Scientist: How does a small protein grip a surface of strands and loops where oily side chains lie among acidic and polar ones? That is the problem at this site on an EthD domain-containing protein from Aspergillus.

The target sequence is: MPKDLTFNVHYTDEFSHNFYGDGKKLAGNMREIYHDQNIEFPDDFDSTMTVPPVHFMQVSASDDVDVEKLKAVHVPAGLDVEIHEWHM

The starting 84-residue minibinder is: SRRRLRRFLRRLADEGERLAREGYSREEIEEILREIAEEEGLDVEVVMDPEEARERRMPLIGYGAFRDRDGRDRQLFVFARPAQ

A model of the two together, with the target as the first chain:
């Protein structure tokens, strides 16, 4: 059975926010970071209107994907990526 | 499934917006939306207070923003309980 994951992403500072941008650019960066993992990213992140914003997306991962290994994937400086498995 | 989740989140956002435009308070809307989540059998937390949402250490899976009858902004946060 596929795993249901949620990615919660925020920038660690204002410089990172200006550098990485929002929406599609962030989603593109996520695809590059995790491209060799068997997961499908949507085209765009959803974002809150909070300060700082939380960018989030639900993704489906193959049953054989190791969530702890995903959490260990190198993430560029300025991004804080939280990955959670969840169930309805 | 993600389709069930998307349908549920759309329902919550639509209902939250309707109630906000009808003049219900934040607390009243929260309670009604929590009842909808319970009816659907979903293990989620529904929060409309941004300060409380910030304090949650739970994964965010849904968000809505809309205006109430008085033109004030309202926000809806839906958190999942983690699997662990």
């Amino acid at each position: 059975m596929p795993k249901d994951l949620t990615f919660n992403v925020h920038y660690t500072d204002e410089f990172s926010h200006n550098f990485y941008g929002d929406g599609k650019k962030l989603a593109g960066n996520m695809r590059e970071i995790y491209h060799d993992q068997n997961i499908e990213f949507p085209d765009d992140f959803d974002s809150t209107m909070t300060v700082p914003p939380v960018h989030f997306m639900q993704v489906s991962a193959s049953d054989d994907v190791d969530v702890e290994k995903l959490k260990a994937v190198h993430v560029p400086a300025g991004l804080d990526v939280e990955i959670h498995e969840w169930h309805m | 499934s993600r389709r069930r989740l998307r349908r549920f989140l759309r329902r919550l956002a639509d209902e939250g917006e309707r109630l906000a435009r009808e003049g219900y308070s934040r607390e009243e809307i929260e309670e009604i939306l929590r009842e909808i989540a319970e009816e659907e059998g979903l293990d989620v937390e529904v929060v409309m207070d941004p300060e409380e949402a910030r304090e949650r250490r739970m994964p965010l899976i849904g968000y809505g923003a809309f205006r109430d009858r008085d033109g004030r902004d309202r926000q809806l946060f839906v958190f999942a309980r983690p699997a662990q």

Colleague: It has to cover the oily groups while leaving partners for the polar ones. Every structure and change in binding here is a computed prediction, unconfirmed by measurement. Each trial is compared with the template, the best design so far.

Scientist: What happens with leucine 5 to isoleucine, glutamine 75 to isoleucine and alanine 80 to glycine in the binder?

Colleague: Together they are predicted to weaken binding. In the template, first-helix Leu5 rests against the target's Gln58, Trp86 and Met88, and third-strand Ala80 also meets Trp86. Reshaping one and trimming the other may loosen that patch, but the variant has no reliable pose.

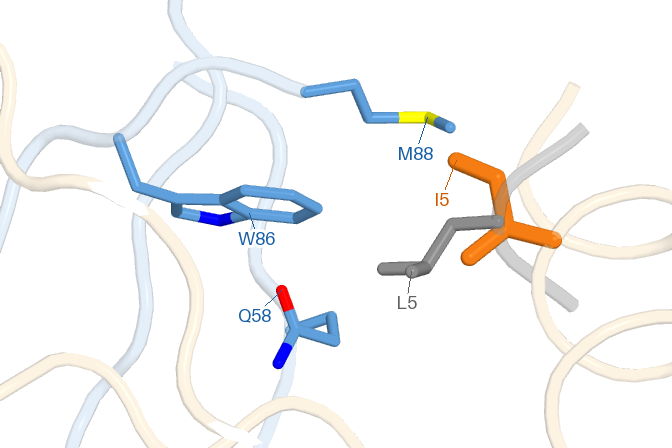
Leucine 5 to isoleucine near target Gln58, Trp86 and Met88, with the old side chain gray, the new one orange and target residues blue. Here and below, any dashes link polar atoms that lie close in one sampled model; the text counts only contacts that most of the models share.

Scientist: And alanine 53 to methionine, in the third helix?

Colleague: This is expected to help, and becomes the template. Alanine makes no lasting contact, whereas methionine reaches the target's Thr50 and Val54, plausibly covering exposed nonpolar surface. Binder Arg57 also gains a salt bridge to target Glu82.

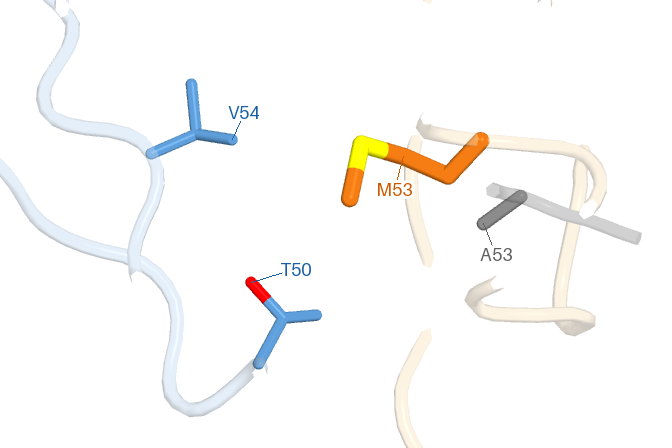
Alanine 53 to methionine near target Thr50 and Val54.

Scientist: What about arginine 2 to leucine, leucine 60 to threonine and tyrosine 63 to methionine?

Colleague: Predicted binding weakens greatly. The template's loop residue Leu60 and second-strand Tyr63 both lean on target Phe56, and Tyr63 hydrogen-bonds to the target's Met49 backbone. Smaller replacements could uncover that ring, though no dependable pose emerges to show it.

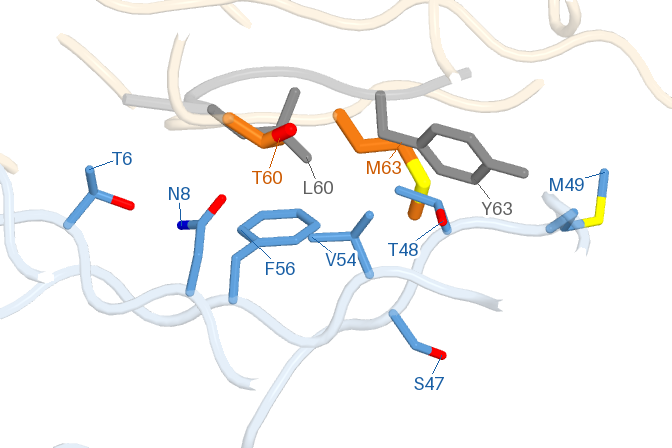
Leucine 60 to threonine and tyrosine 63 to methionine near target Thr48, Met49, Val54 and Phe56.

Scientist: Suppose we change leucine 42 to phenylalanine and glutamine 75 to isoleucine?

Colleague: That is expected to hurt badly. The binder's first-strand Leu42 touches target Met88, a contact the bulkier phenylalanine fails to keep. Isoleucine gives up Gln75's hydrogen bond to the target's Met49 backbone and only grazes Thr50. Either loss could matter.

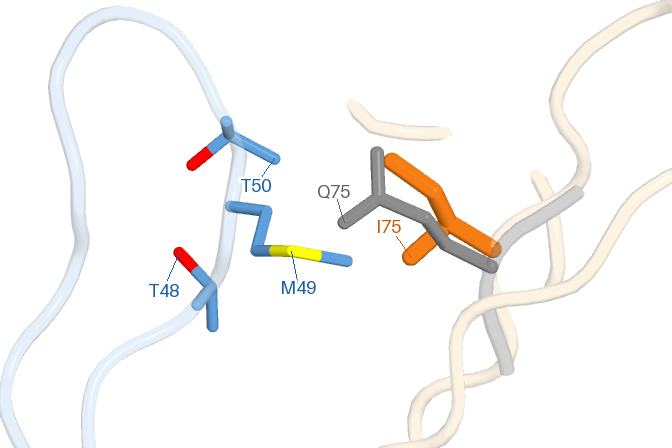
Glutamine 75 to isoleucine near target Thr48, Met49 and Thr50.

Scientist: How does arginine 57 to glutamate fare, in the loop?

Colleague: It is predicted to weaken binding. Arginine forms salt bridges with the target's Asp80 and Glu82, while glutamate finds no steady partner. A negative charge probably sits poorly beside those acids.

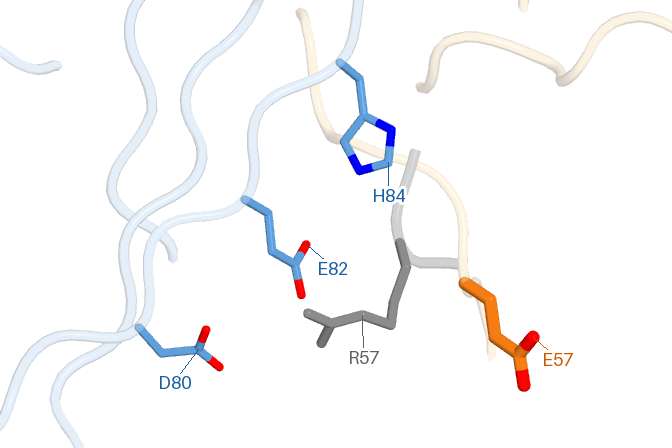
Arginine 57 to glutamate near target Asp80, Glu82 and His84.

Scientist: And arginine 57 to tyrosine, methionine 58 to tyrosine and proline 59 to serine?

Colleague: The combination is expected to hurt considerably. The tyrosines find contacts, Tyr57 with target Val54 and Tyr58 with target Glu82 and His84. But the arginine's salt bridges disappear, and serine loses proline's close fit against target Thr6, His84 and Trp86.

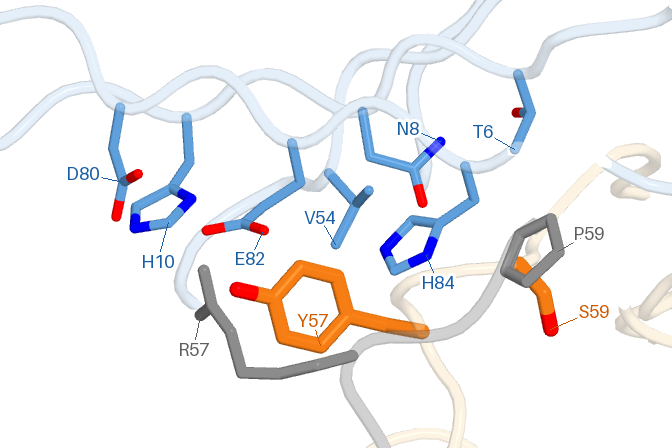
Proline 59 to serine and arginine 57 to tyrosine near target Thr6, Val54, Asp80, Glu82 and His84.

Scientist: What of isoleucine 61 to tyrosine, arginine 81 to histidine and proline 82 to tryptophan?

Colleague: They are predicted to weaken binding severely. In the template, second-strand Ile61 sits against target Trp86, which the other residues merely brush. The new rings might crowd that area, but with no trustworthy pose this is a guess.

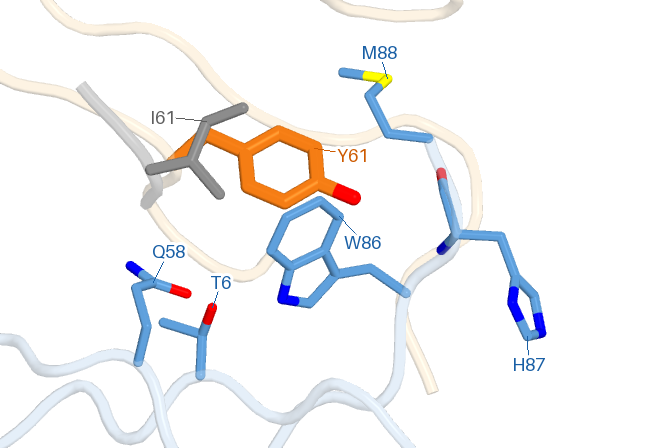
Isoleucine 61 to tyrosine, overlaid on the template's pose, near target Thr6, Gln58 and Trp86.

Scientist: Then glutamine 75 to leucine with arginine 81 to aspartate?

Colleague: A large weakening is predicted, and the pose is uncertain. Leucine cannot reproduce glutamine's side-chain hydrogen bond to target Met49, and aspartate reverses a charge near target Trp86 and His87. The two effects cannot be separated.

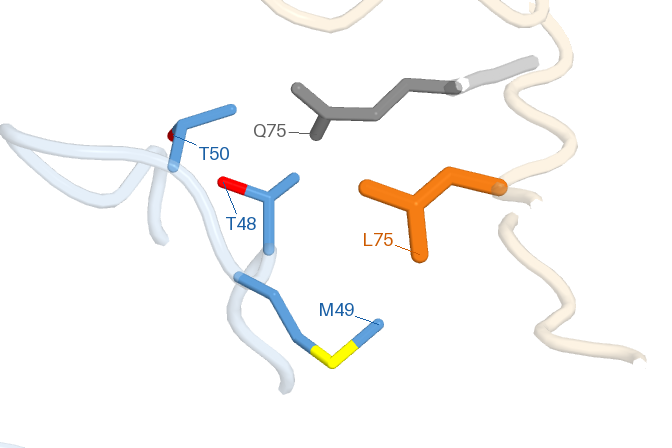
Glutamine 75 to leucine near target Thr48, Met49 and Thr50.

Scientist: What about arginine 54 to methionine, leucine 60 to phenylalanine and alanine 65 to lysine?

Colleague: These are expected to hurt a great deal. Binder Phe60 spreads from target Phe56 to Thr48 and Val54, and Lys65 reaches target Met49. However, the binder's third helix loses Arg54's hydrogen bond to the target's Val51 backbone, and its Pro59 leaves target Thr6. More touching need not mean a better fit.

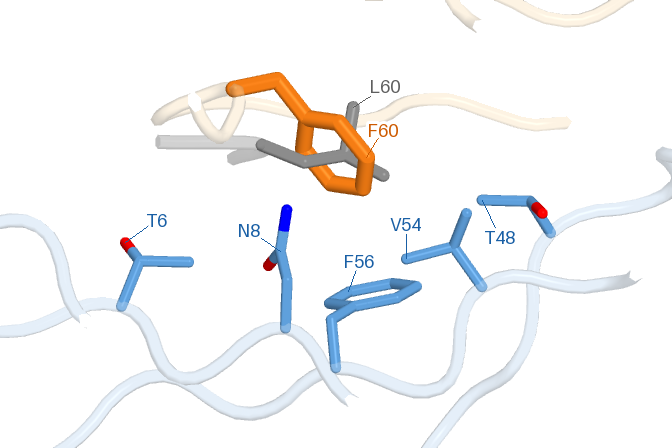
Leucine 60 to phenylalanine near target Thr48, Val54 and Phe56.

Scientist: And tyrosine 63 to leucine alone?

Colleague: That mutation is predicted to weaken binding. Leucine still meets the target's Thr48 and Phe56, but loses both packing and hydrogen bonding with Met49. This spot seems to suit a ring with a polar tip.

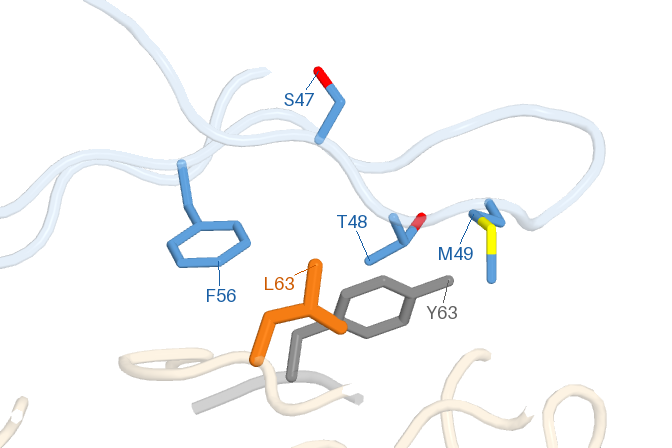
Tyrosine 63 to leucine near target Thr48, Met49 and Phe56.

Scientist: How about proline 59 to leucine?

Colleague: Expect it to hurt sharply. Proline nestles against target Thr6, His84 and Trp86, while the leucine variant has no convincing pose. Proline's compact ring probably both fits there and holds the binder's loop in shape.

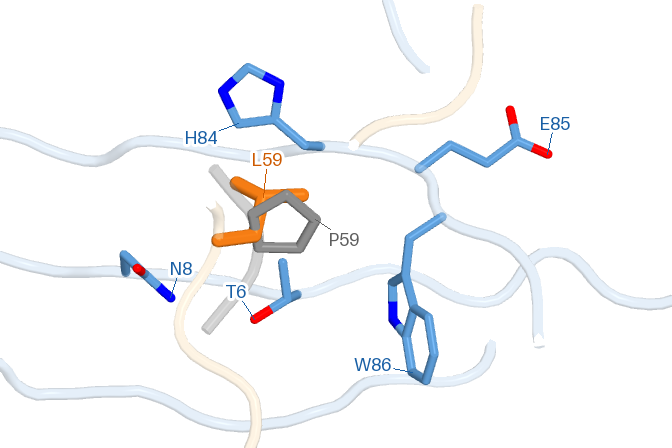
Proline 59 to leucine near target Thr6, His84 and Trp86.

Scientist: What follows from leucine 9 to phenylalanine, methionine 58 to glycine and proline 82 to glutamate?

Colleague: This set is predicted to strengthen binding and is carried forward. Binder Gly58 keeps methionine's backbone hydrogen bond to target Asn8 and adds bonds to target Glu82 and His84, perhaps through greater flexibility. The binder's new Glu82 hydrogen-bonds to His84, where proline scarcely engages the target. Phe9, like the leucine, makes no steady contact.

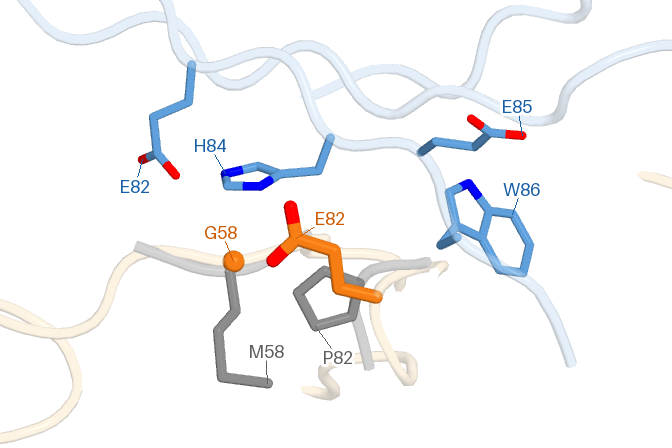
Methionine 58 to glycine and proline 82 to glutamate near target Glu82, His84 and Trp86.

Scientist: And isoleucine 61 to leucine with alanine 83 to valine?

Colleague: Though conservative, the pair is expected to hurt greatly. Valine, in the binder's tail, adds contact with target Trp86, but leucine loses isoleucine's contact with target Gln58. Binder Tyr63's hydrogen bond and Arg6's salt bridge to target Asp46 also go, suggesting a disturbed fit.

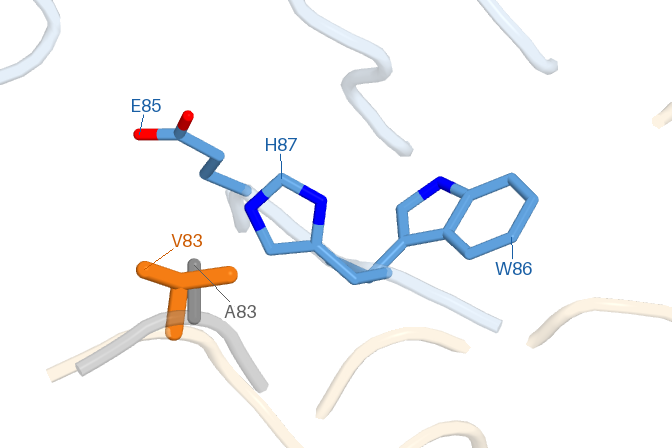
Alanine 83 to valine near target Glu85, Trp86 and His87.

Scientist: What about glutamine 75 to aspartate, and glutamate 82 back to proline?

Colleague: They are expected to help, giving a new template. The local contacts don't explain why: residue 75 only skims target Met49 either way, and proline forfeits the hydrogen bond to target His84. The gain may lie with binder Arg2, which now engages target Asp4, Val59 and Ser60.

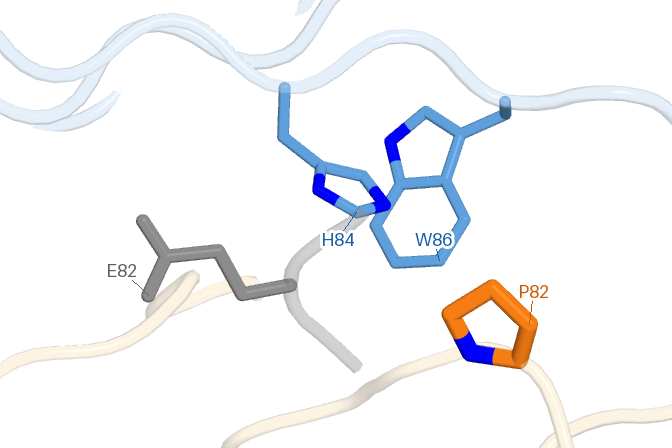
Glutamate 82 to proline, with the earlier binder overlaid on the variant's pose, near target His84 and Trp86.

Scientist: Now isoleucine 32 to valine, arginine 57 to glutamine and proline 82 to glutamate?

Colleague: Binding is predicted to strengthen, so the template takes all three. Binder Glu82 hydrogen-bonds to target His84 and the His87 backbone, and lies against Trp86. Gln57 surrenders the salt bridges, so they appear dispensable here. Second-helix residue 32 stays out of contact. No single mutation can claim the credit.

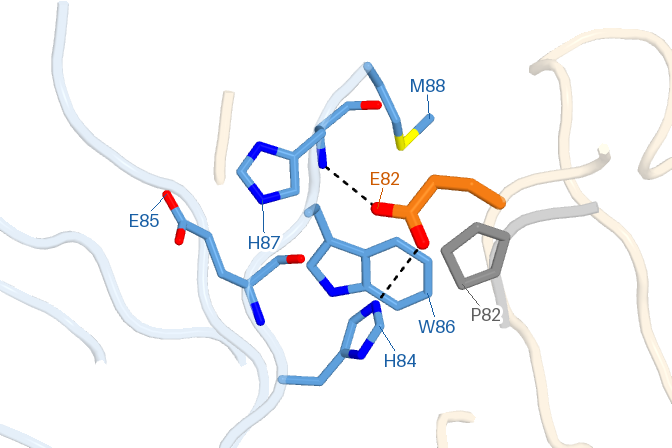
Proline 82 to glutamate near target His84, Trp86 and His87.

Scientist: How do leucine 5 to glutamate and leucine 60 to isoleucine do?

Colleague: The pair is predicted to weaken binding. Binder Glu5 loses leucine's contact with target Trp86 and brings negative charge close to target Asp4, a likely repulsion. Ile60 stays on target Phe56 but lets go of Val54.

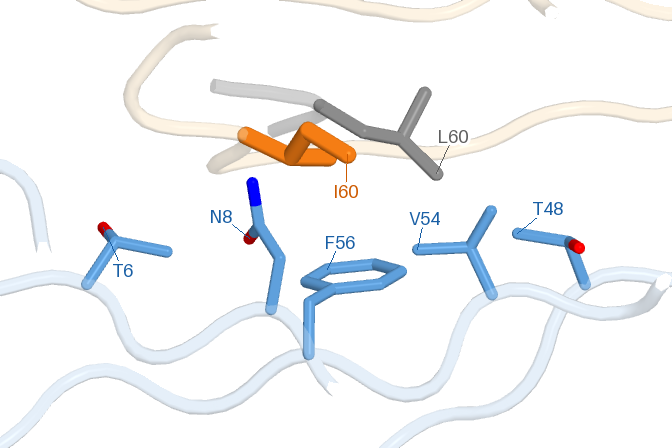
Leucine 60 to isoleucine near target Thr6, Asn8, Val54 and Phe56.

Scientist: And the binder's glutamate 82 to tyrosine?

Colleague: It is expected to hurt. Tyrosine covers target Trp86, His87 and Met88 and keeps the bond to the His87 backbone, but drops the one to His84. The extra packing apparently does not make up for it.

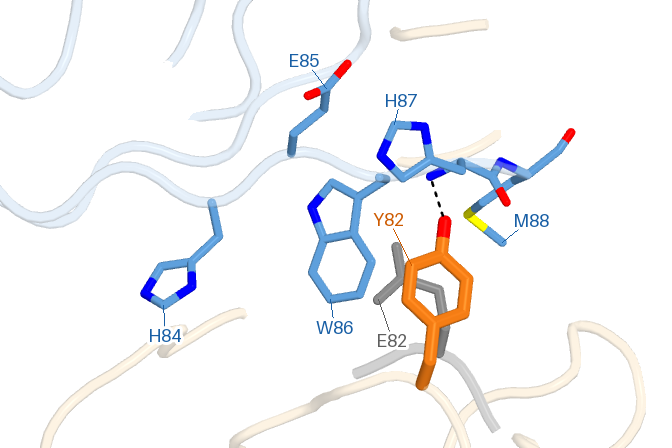
Glutamate 82 to tyrosine near target His84, Trp86, His87 and Met88.

Scientist: What about arginine 2 to leucine, glutamine 57 to arginine and aspartate 73 to methionine?

Colleague: Much weaker binding is predicted. Binder Arg57 regains its salt bridges and Met73 reaches target Met49. Yet Leu2 loses arginine's contacts with target Asp4, Val59 and Ser60, and the binder shifts, pulling its Phe9 off target Gln58 and Trp86.

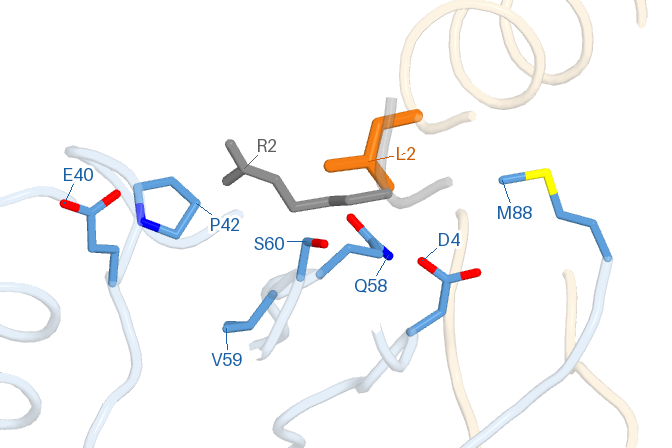
Arginine 2 to leucine near target Asp4, Gln58, Val59 and Ser60.

Scientist: And arginine 2 to leucine by itself?

Colleague: Alone, it is also expected to hurt badly. Leucine keeps only target Gln58, the pose moves again, and binder Arg6 and Phe9 lose their hold on that residue. The long, charged arginine seems to help seat the whole first helix.

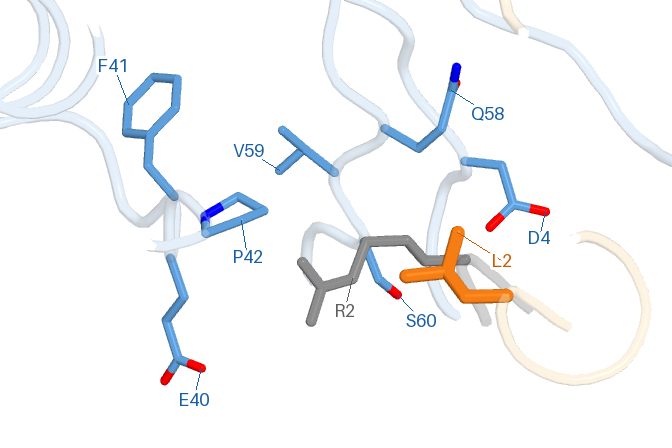
Arginine 2 to leucine near target Asp4, Glu40, Gln58, Val59 and Ser60.

Scientist: Which design comes out best overall?

Colleague: The template carrying Phe9, Val32, Met53, Gln57, Gly58, Asp75 and Glu82. It is predicted to bind far more strongly than the start, with a confidently modelled interface.

Its sequence is: SRRRLRRFFRRLADEGERLAREGYSREEIEEVLREIAEEEGLDVEVVMDPEEMRERQGPLIGYGAFRDRDGRDRDLFVFAREAQ

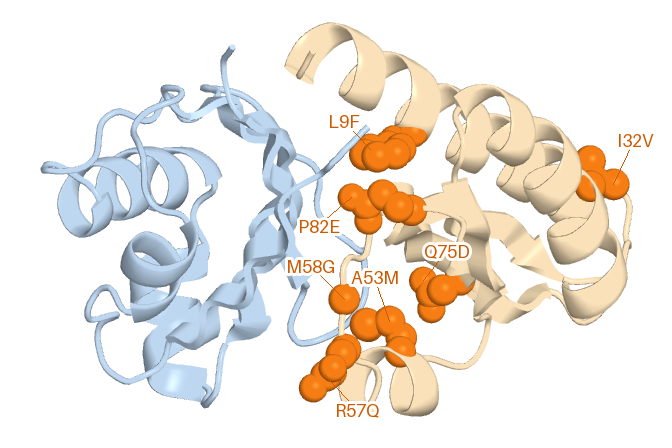
The whole final complex, with the target pale blue, the binder pale orange and side chains that differ from the start as orange spheres.

Scientist: So what does this target want from a binder?

Colleague: The predictions favor nonpolar cover for the target's Trp86 and Met88, supplied by binder Leu5, Phe9 and Leu42, and for its Val54 and Phe56, supplied by Met53, Leu60 and Tyr63. They favor arginine at binder position 2, with Arg6 and Arg10 facing target Asp44 and Asp46. In the binder's loop they favor proline at 59, beside a glycine whose backbone bonds to the target. Polar tips appear useful on binder Tyr63, for the target's Met49 backbone, and binder Glu82, for target His84.

They disfavor leucine at binder positions 2, 59 or 63, tyrosine in place of its Glu82, and acidic side chains facing the target's acids, as at 57 and probably 5. Added bulk is a poor bet when it costs a hydrogen bond.